# Tuning a minibinder against a DUF3102 protein

The target was a DUF3102 domain-containing protein from Acetobacteraceae, possibly a single domain of the full protein. Its binding site was a mostly helical surface with adjoining loops, where hydrophobic side chains lay among polar and charged ones. The minibinder had 77 residues, with an acidic opening loop followed by two helices.

Target sequence: MNRPEDYVREIDKLWAEAQKRFLTIGRYLRHAIQANKGEFESKILPQLPFGRAVAYQLREVAEAVESKRFKEAELPRSYSAAYYLTLIPEKQISLARSRGLVRPQAARSEIMRFLKELAPVNTSEVKRQELLTKRREQIMKRIAKLREEMAEIDQELGKVAAIEGEAEEVQA

Starting binder: MDEDEFDFDFDDDDDDEDADEYMEAFDEYLADIAARVQNGGEPDPEDLKEFISGLKKYNALQDAMIERLRRLFRRKN

The two are predicted to dock like this:
Amino acid sequence: MNRPEDYVREIDKLWAEAQKRFLTIGRYLRHAIQANKGEFESKILPQLPFGRAVAYQLREVAEAVESKRFKEAELPRSYSAAYYLTLIPEKQISLARSRGLVRPQAARSEIMRFLKELAPVNTSEVKRQELLTKRREQIMKRIAKLREEMAEIDQELGKVAAIEGEAEEVQA
Amino acid sequence: MDEDEFDFDFDDDDDDEDADEYMEAFDEYLADIAARVQNGGEPDPEDLKEFISGLKKYNALQDAMIERLRRLFRRKN
């Protein structure tokens, strides 16, 4: 059994490495989009293992670092938390800092809650409902795939039970 | 030849949104574990091992993306 300190150190290291990687990806995406957005969307984006939403989120995080709006070291290590941080209006950044939202361990939910305080309730609620609906659909798709796998396992277990029953008949 | 030679496609069974879901799910999972550790929670050691394994896969995936992007930019330049 490994000590908790060893796991925490390894996680911290790997997570910081993940942050550097998504910033690197974002810088490439920023360059590609700036050069030719149409070519990016028709030729580059389909070859990526993520879609348009994630691509533009990563670009926005990279833009915030390149424009020195945020320091790389203070960004949330989660790319989506970093993205939501970039949505905060410039005049509200000082408030966000005082609430501790500009730090590596800042959670996405903390930043989203802050943004809800700034945005009109109706607009924020509609967006939230759309996101929750999409998430529920993704979960249902995952459940359906797991149910299919479970049915395959049950089928194999039925074959094993039939073999065992056949052996019992022979003994009798 | 075009860029379609890179065939990392997360949509094995026609799930068009799986690529975004994959990135989002890993990102949320990583953030959730980090928050639990910060709040003094003590995750099960087996969960921590799985988390580390997932981080290594996530980083390897991102490395492959970076190399693909570098190659595409070399061709464009």

All structures and binding changes here were computed, not observed in an experiment. Each design made one swap in the template, the best binder up to that point.

## 1. L69->I

With L69->I, the target was predicted to be held about as tightly as before. Leucine, on the binder's second helix, lay against the target's I25, Y28 and L48, and isoleucine reached the same residues. The two are equally large and hydrophobic, which probably made them interchangeable here. The template kept leucine.

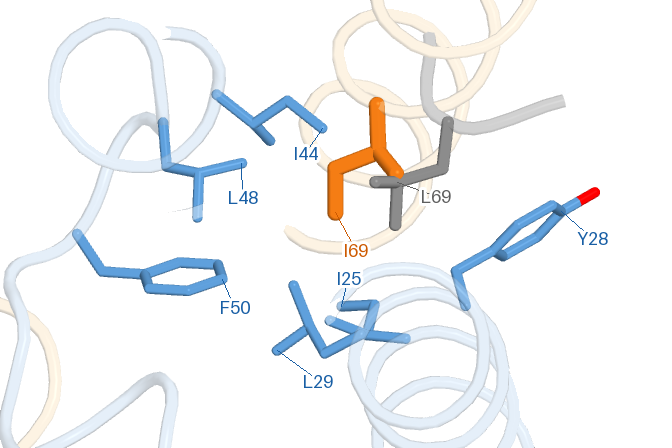
L69->I near the target's I25, Y28 and L48, with the old side chain in gray, the new one in orange and target residues in blue. In every panel, a dashed line is a polar contact in that particular model; some don't hold up in repeat predictions, and the text doesn't count them.

## 2. A19->V

Against the template, A19->V was predicted to leave binding essentially unchanged. Alanine, on the first helix, had touched the target's F50. With valine the binder repositioned and that contact disappeared, as did a salt bridge from its K76 to the target's E39. Neither seemed essential in this arrangement, and the swap was not kept.

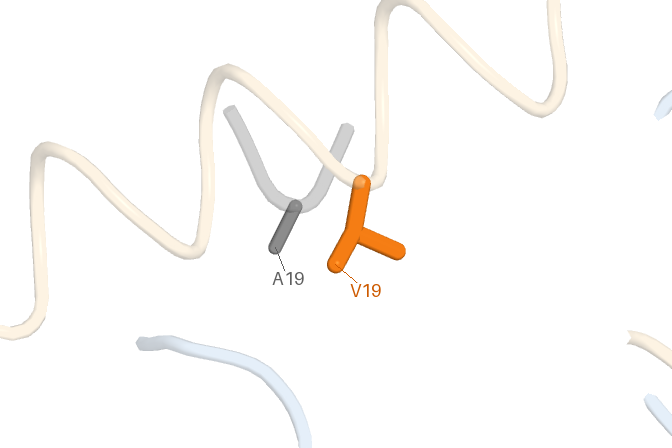
A19->V, with the old binder overlaid on the new pose and no target residue close enough to show.

## 3. E3->S

For E3->S, the computed verdict was neutral. Neither glutamate nor serine made a lasting contact with the target from the opening loop. The binder settled somewhat differently, but removing this charge offered no apparent advantage, so the template stood.

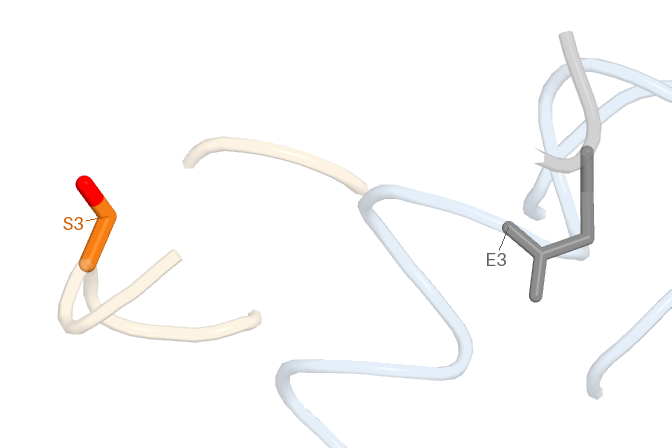
E3->S, with the old binder laid over the new pose and no target residue within drawing range.

## 4. D63->N

Once D63->N was made, the model held the target far more tightly. Aspartate, on the second helix, had formed a salt bridge with the target's R21. Asparagine, similar in shape but uncharged, made a hydrogen bond to it instead.

The binder also moved. On its first helix, D16, D20 and M23 picked up the target's G51, A53 and F22, respectively, while its Q38 left the target's Q105 and its K49 and I52 left Y7. Giving up a salt bridge is not an obvious route to improvement, so the benefit may have come from this new seating. The design became the template.

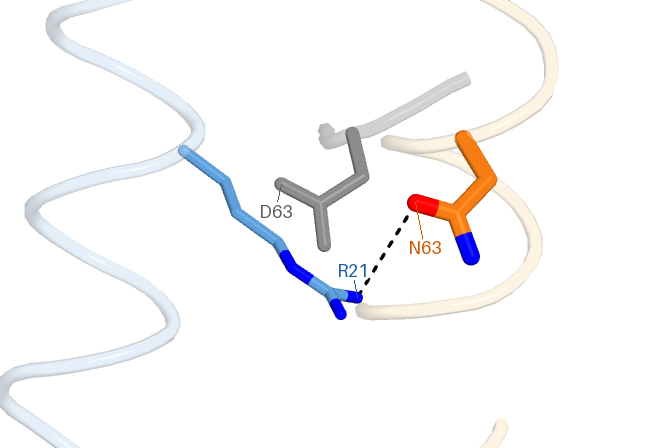
D63->N beside the target's R21.

## 5. Q62->Y

Compared with the new template, Q62->Y gave a far poorer predicted binder. Glutamine, on the second helix, sat among the target's A18, R21, F22 and I25 and hydrogen-bonded to the backbone of A18. Tyrosine kept those neighbors but lost the bond, and the binder's M23 and Y58 both came away from the target's F22. The bulky ring probably crowded a spot suited to a slender polar side chain. Glutamine stayed.

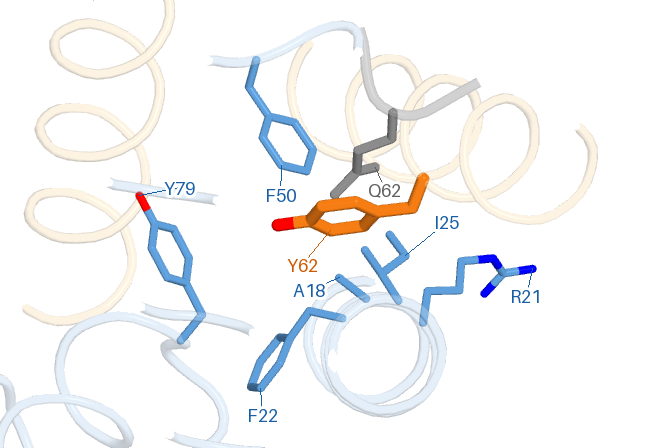
Q62->Y among the target's A18, R21, F22 and I25.

## 6. K76->L

The modelled result of K76->L was a large loss. In this template, the lysine at the end of the second helix hydrogen-bonded to the target's N36. Leucine could not make that bond and only grazed the acidic E39. This polar edge of the site seemed to suit a long, charged side chain, though the binder's M23 and L30 also lost their contacts with the target's Y79 and W15. The swap was dropped.

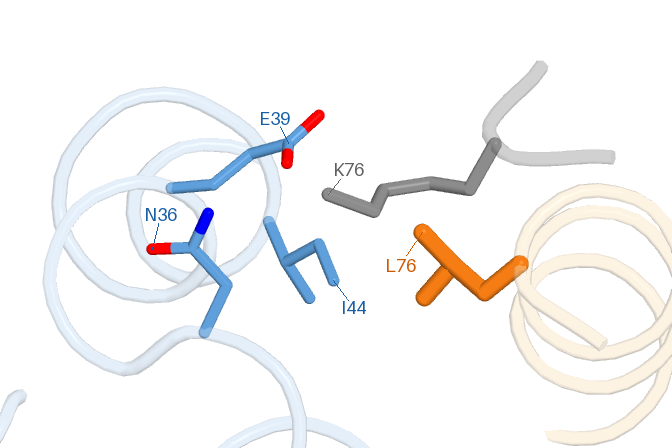
K76->L near the target's N36, E39 and I44.

## 7. E21->V

With E21->V in place, the target was expected to be held more weakly. Glutamate, on the first helix, had only brushed the target's Q138, whereas valine rested against it. The contacts did not explain the decline. Valine's poor fit to helices, or the loss of negative charge near the target's K141 and R142, might have contributed. The template kept glutamate.

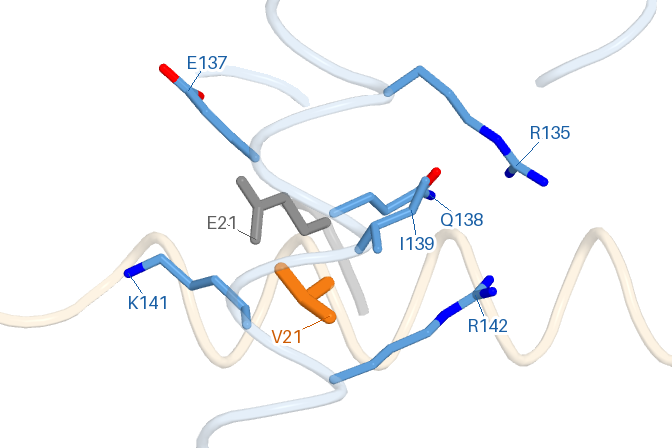
E21->V near the target's Q138, K141 and R142.

## 8. M65->V

Set against the template, M65->V made a better predicted binder. Methionine, on the second helix, had reached the target's I25, P49 and F50. Valine kept I25 and P49 but no longer touched F50, and the binder's K76 gained a salt bridge with the target's E39. A compact hydrophobic side chain may have let the helix settle more comfortably, though the contacts alone could not establish that. This design became the template, carrying both N63 and V65.

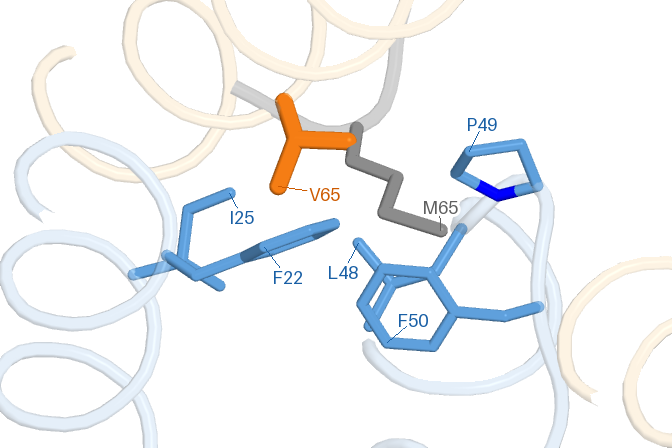
M65->V beside the target's I25, P49 and F50.

## 9. E5->I

E5->I came out neutral in the predictions. This position in the opening loop stayed clear of the target with either side chain, so the hydrophobic isoleucine apparently found nothing to bury itself against. It was not carried forward.

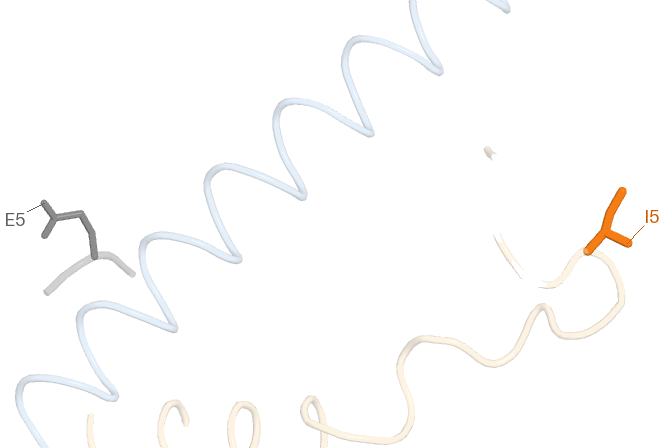
E5->I, with the old binder superimposed on the new pose and no target residue near enough to draw.

## 10. D7->K

After D7->K, the modelled grip on the target was about the same. The swap reversed a charge in the opening loop, but neither aspartate nor lysine had a consistent partner on the target, which probably explained the indifference. The template was unchanged.

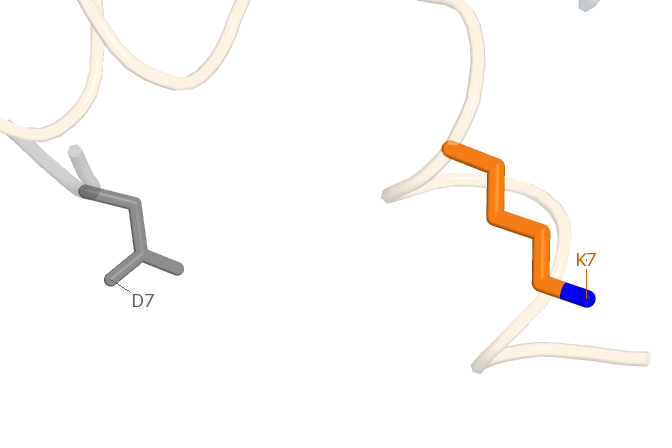
D7->K, with the old binder overlaid on the new pose and no target residue close enough to appear.

## 11. N59->I

Relative to the template, N59->I was predicted to bind far worse. Asparagine, on the second helix, had hydrogen-bonded to the target's R21. Isoleucine nestled against L14, A18 and R21 but had no polar group to make that bond, and the binder's F51 lost touch with the target's W15. New contacts from the binder's I52 and L55 did not compensate. The target's arginine appeared to need a polar partner here, and asparagine stayed.

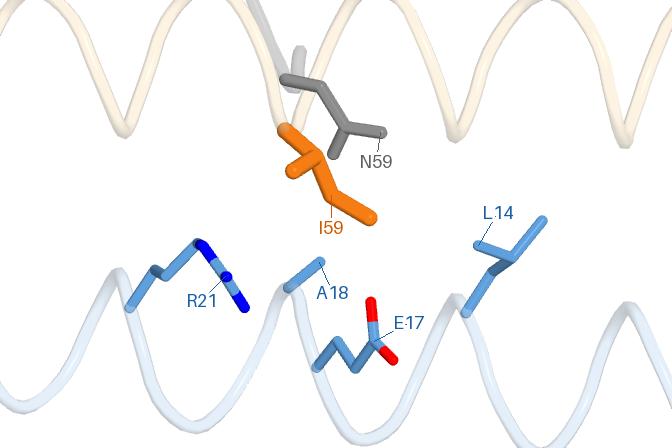
N59->I next to the target's L14, A18 and R21.

## 12. F51->I

For F51->I, the computed verdict was a large loss. Phenylalanine, on the second helix, had spanned the target's I11 and W15, while isoleucine reached only I11. Being hydrophobic was apparently not enough: the ring probably supplied the length and flat surface needed to meet the tryptophan. The template kept phenylalanine.

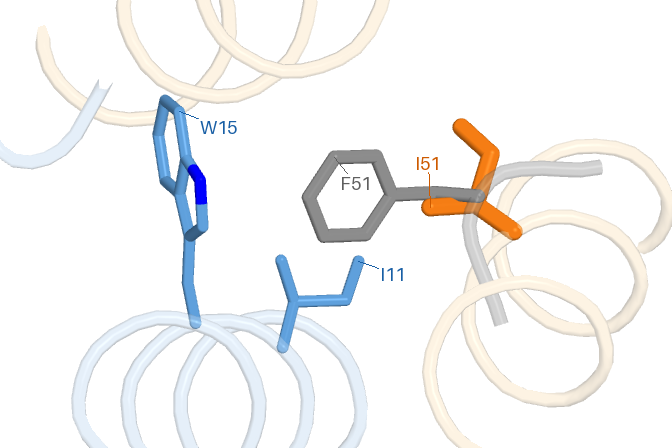
F51->I facing the target's I11 and W15.

## 13. L48->Y

With L48->Y, the target was predicted to be held about equally well. Leucine, early in the second helix, touched the target's Y7 and I11. Tyrosine kept both and added E10, while the binder's V37 and P45 also met Y7 and its R68 left the target's Q47. This end of the site seemed to have room for a ring without rewarding one, so leucine remained.

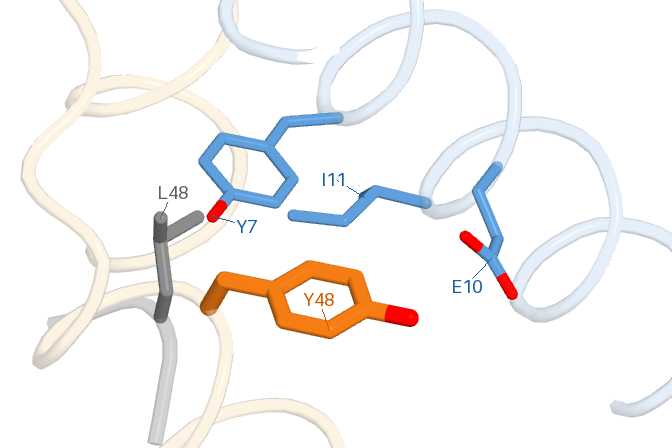
L48->Y alongside the target's Y7, E10 and I11.

## 14. R75->E

Against the template, R75->E left predicted binding much as it was. Although it sat next to the binder's K76 on the second helix, position 75 did not engage the target as either arginine or glutamate. Its charge seemed to matter little, and the swap was set aside.

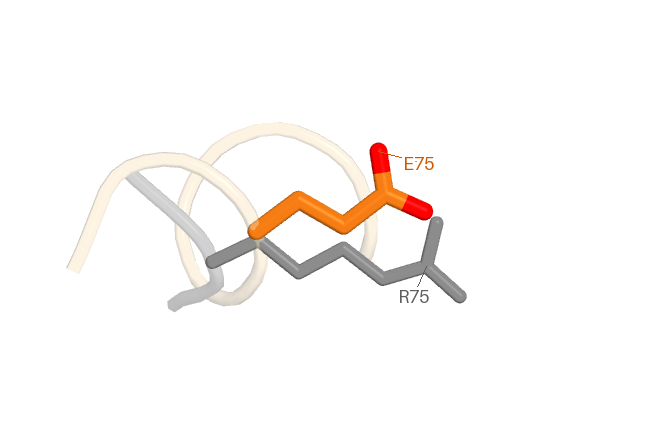
R75->E, with the old binder laid onto the new pose and no target residue close enough to display.

## 15. L69->F

The modelled outcome of L69->F was neutral. By now, leucine lay against the target's Y28 and L29. Phenylalanine kept both and extended to I44, but the binder's F73 lost the target's A32, and the salt bridge from K76 to the target's E39 disappeared. Together with the earlier isoleucine result, this suggested a patch that accepted several hydrophobic shapes. Leucine stayed.

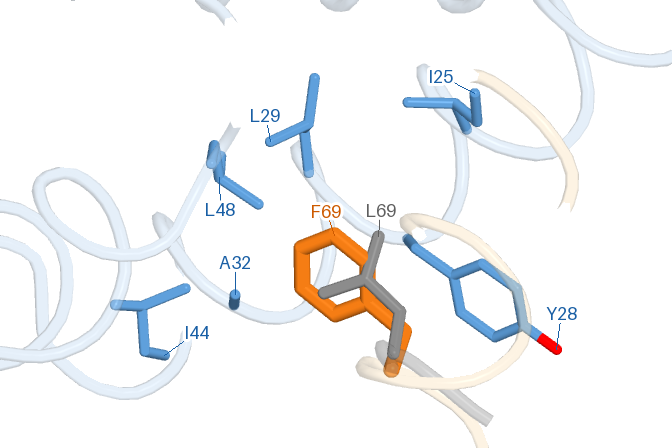
L69->F near the target's Y28, L29 and I44.

## 16. M23->G

After M23->G, the predicted hold on the target was far weaker. Methionine had reached from the first helix into a hydrophobic cluster formed by the target's F22, F50, V54 and Y79. Glycine kept only a glancing contact with Y79. The binder shifted, and its D20 lost hydrogen bonds to the backbone of the target's G51 and R52. Emptying the cluster probably removed an anchor, and glycine may also have loosened the helix. The swap was discarded.

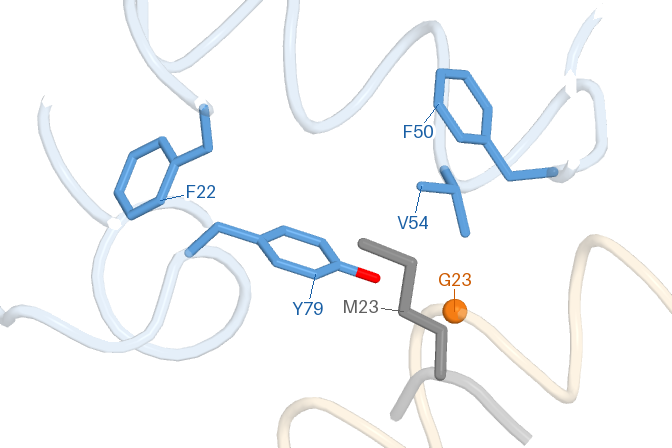
M23->G with the target's F22, F50, V54 and Y79.

## What this target wants from a binder

The best design overall combined D63->N and M65->V. It was predicted to bind far better than the starting binder, with a confidently modelled interface.

Final binder: MDEDEFDFDFDDDDDDEDADEYMEAFDEYLADIAARVQNGGEPDPEDLKEFISGLKKYNALQNAVIERLRRLFRRKN

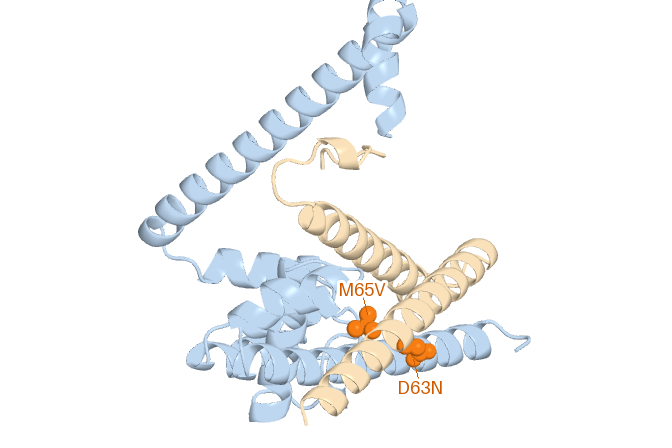
The final complex, with the target in pale blue, the binder in pale orange and the side chains that differ from the start as orange spheres.

The predictions favored hydrophobic side chains sized to their spots: a long M23 in the target's F22, F50, V54 and Y79 cluster, an aromatic F51 across its I11 and W15, and a compact V65 against its I25 and P49. The binder's positions 48 and 69 tolerated the other large side chains tried.

They also favored well-placed polar groups: N59 bonding to the target's R21, Q62 to the backbone of its A18, and K76 near its N36 and E39. At the binder's position 63, neutral asparagine was preferred to aspartate, and at 21, glutamate to valine.

Other contacts helped form the modelled interface but were never tested by a swap. The binder's D20 bonded to the target's backbone from G51 to V54, D27 to its S78 and S80, and E28 to its R108, while I66 lay against its I25 and F73 against its Y28.

The predictions argued against shrinking the anchors at binder positions 23 and 51, or trading the hydrogen bonds at 59, 62 and 76 for hydrophobic or bulky side chains. Swaps at positions clear of the target, namely 3, 5, 7 and 75, offered no predicted gain.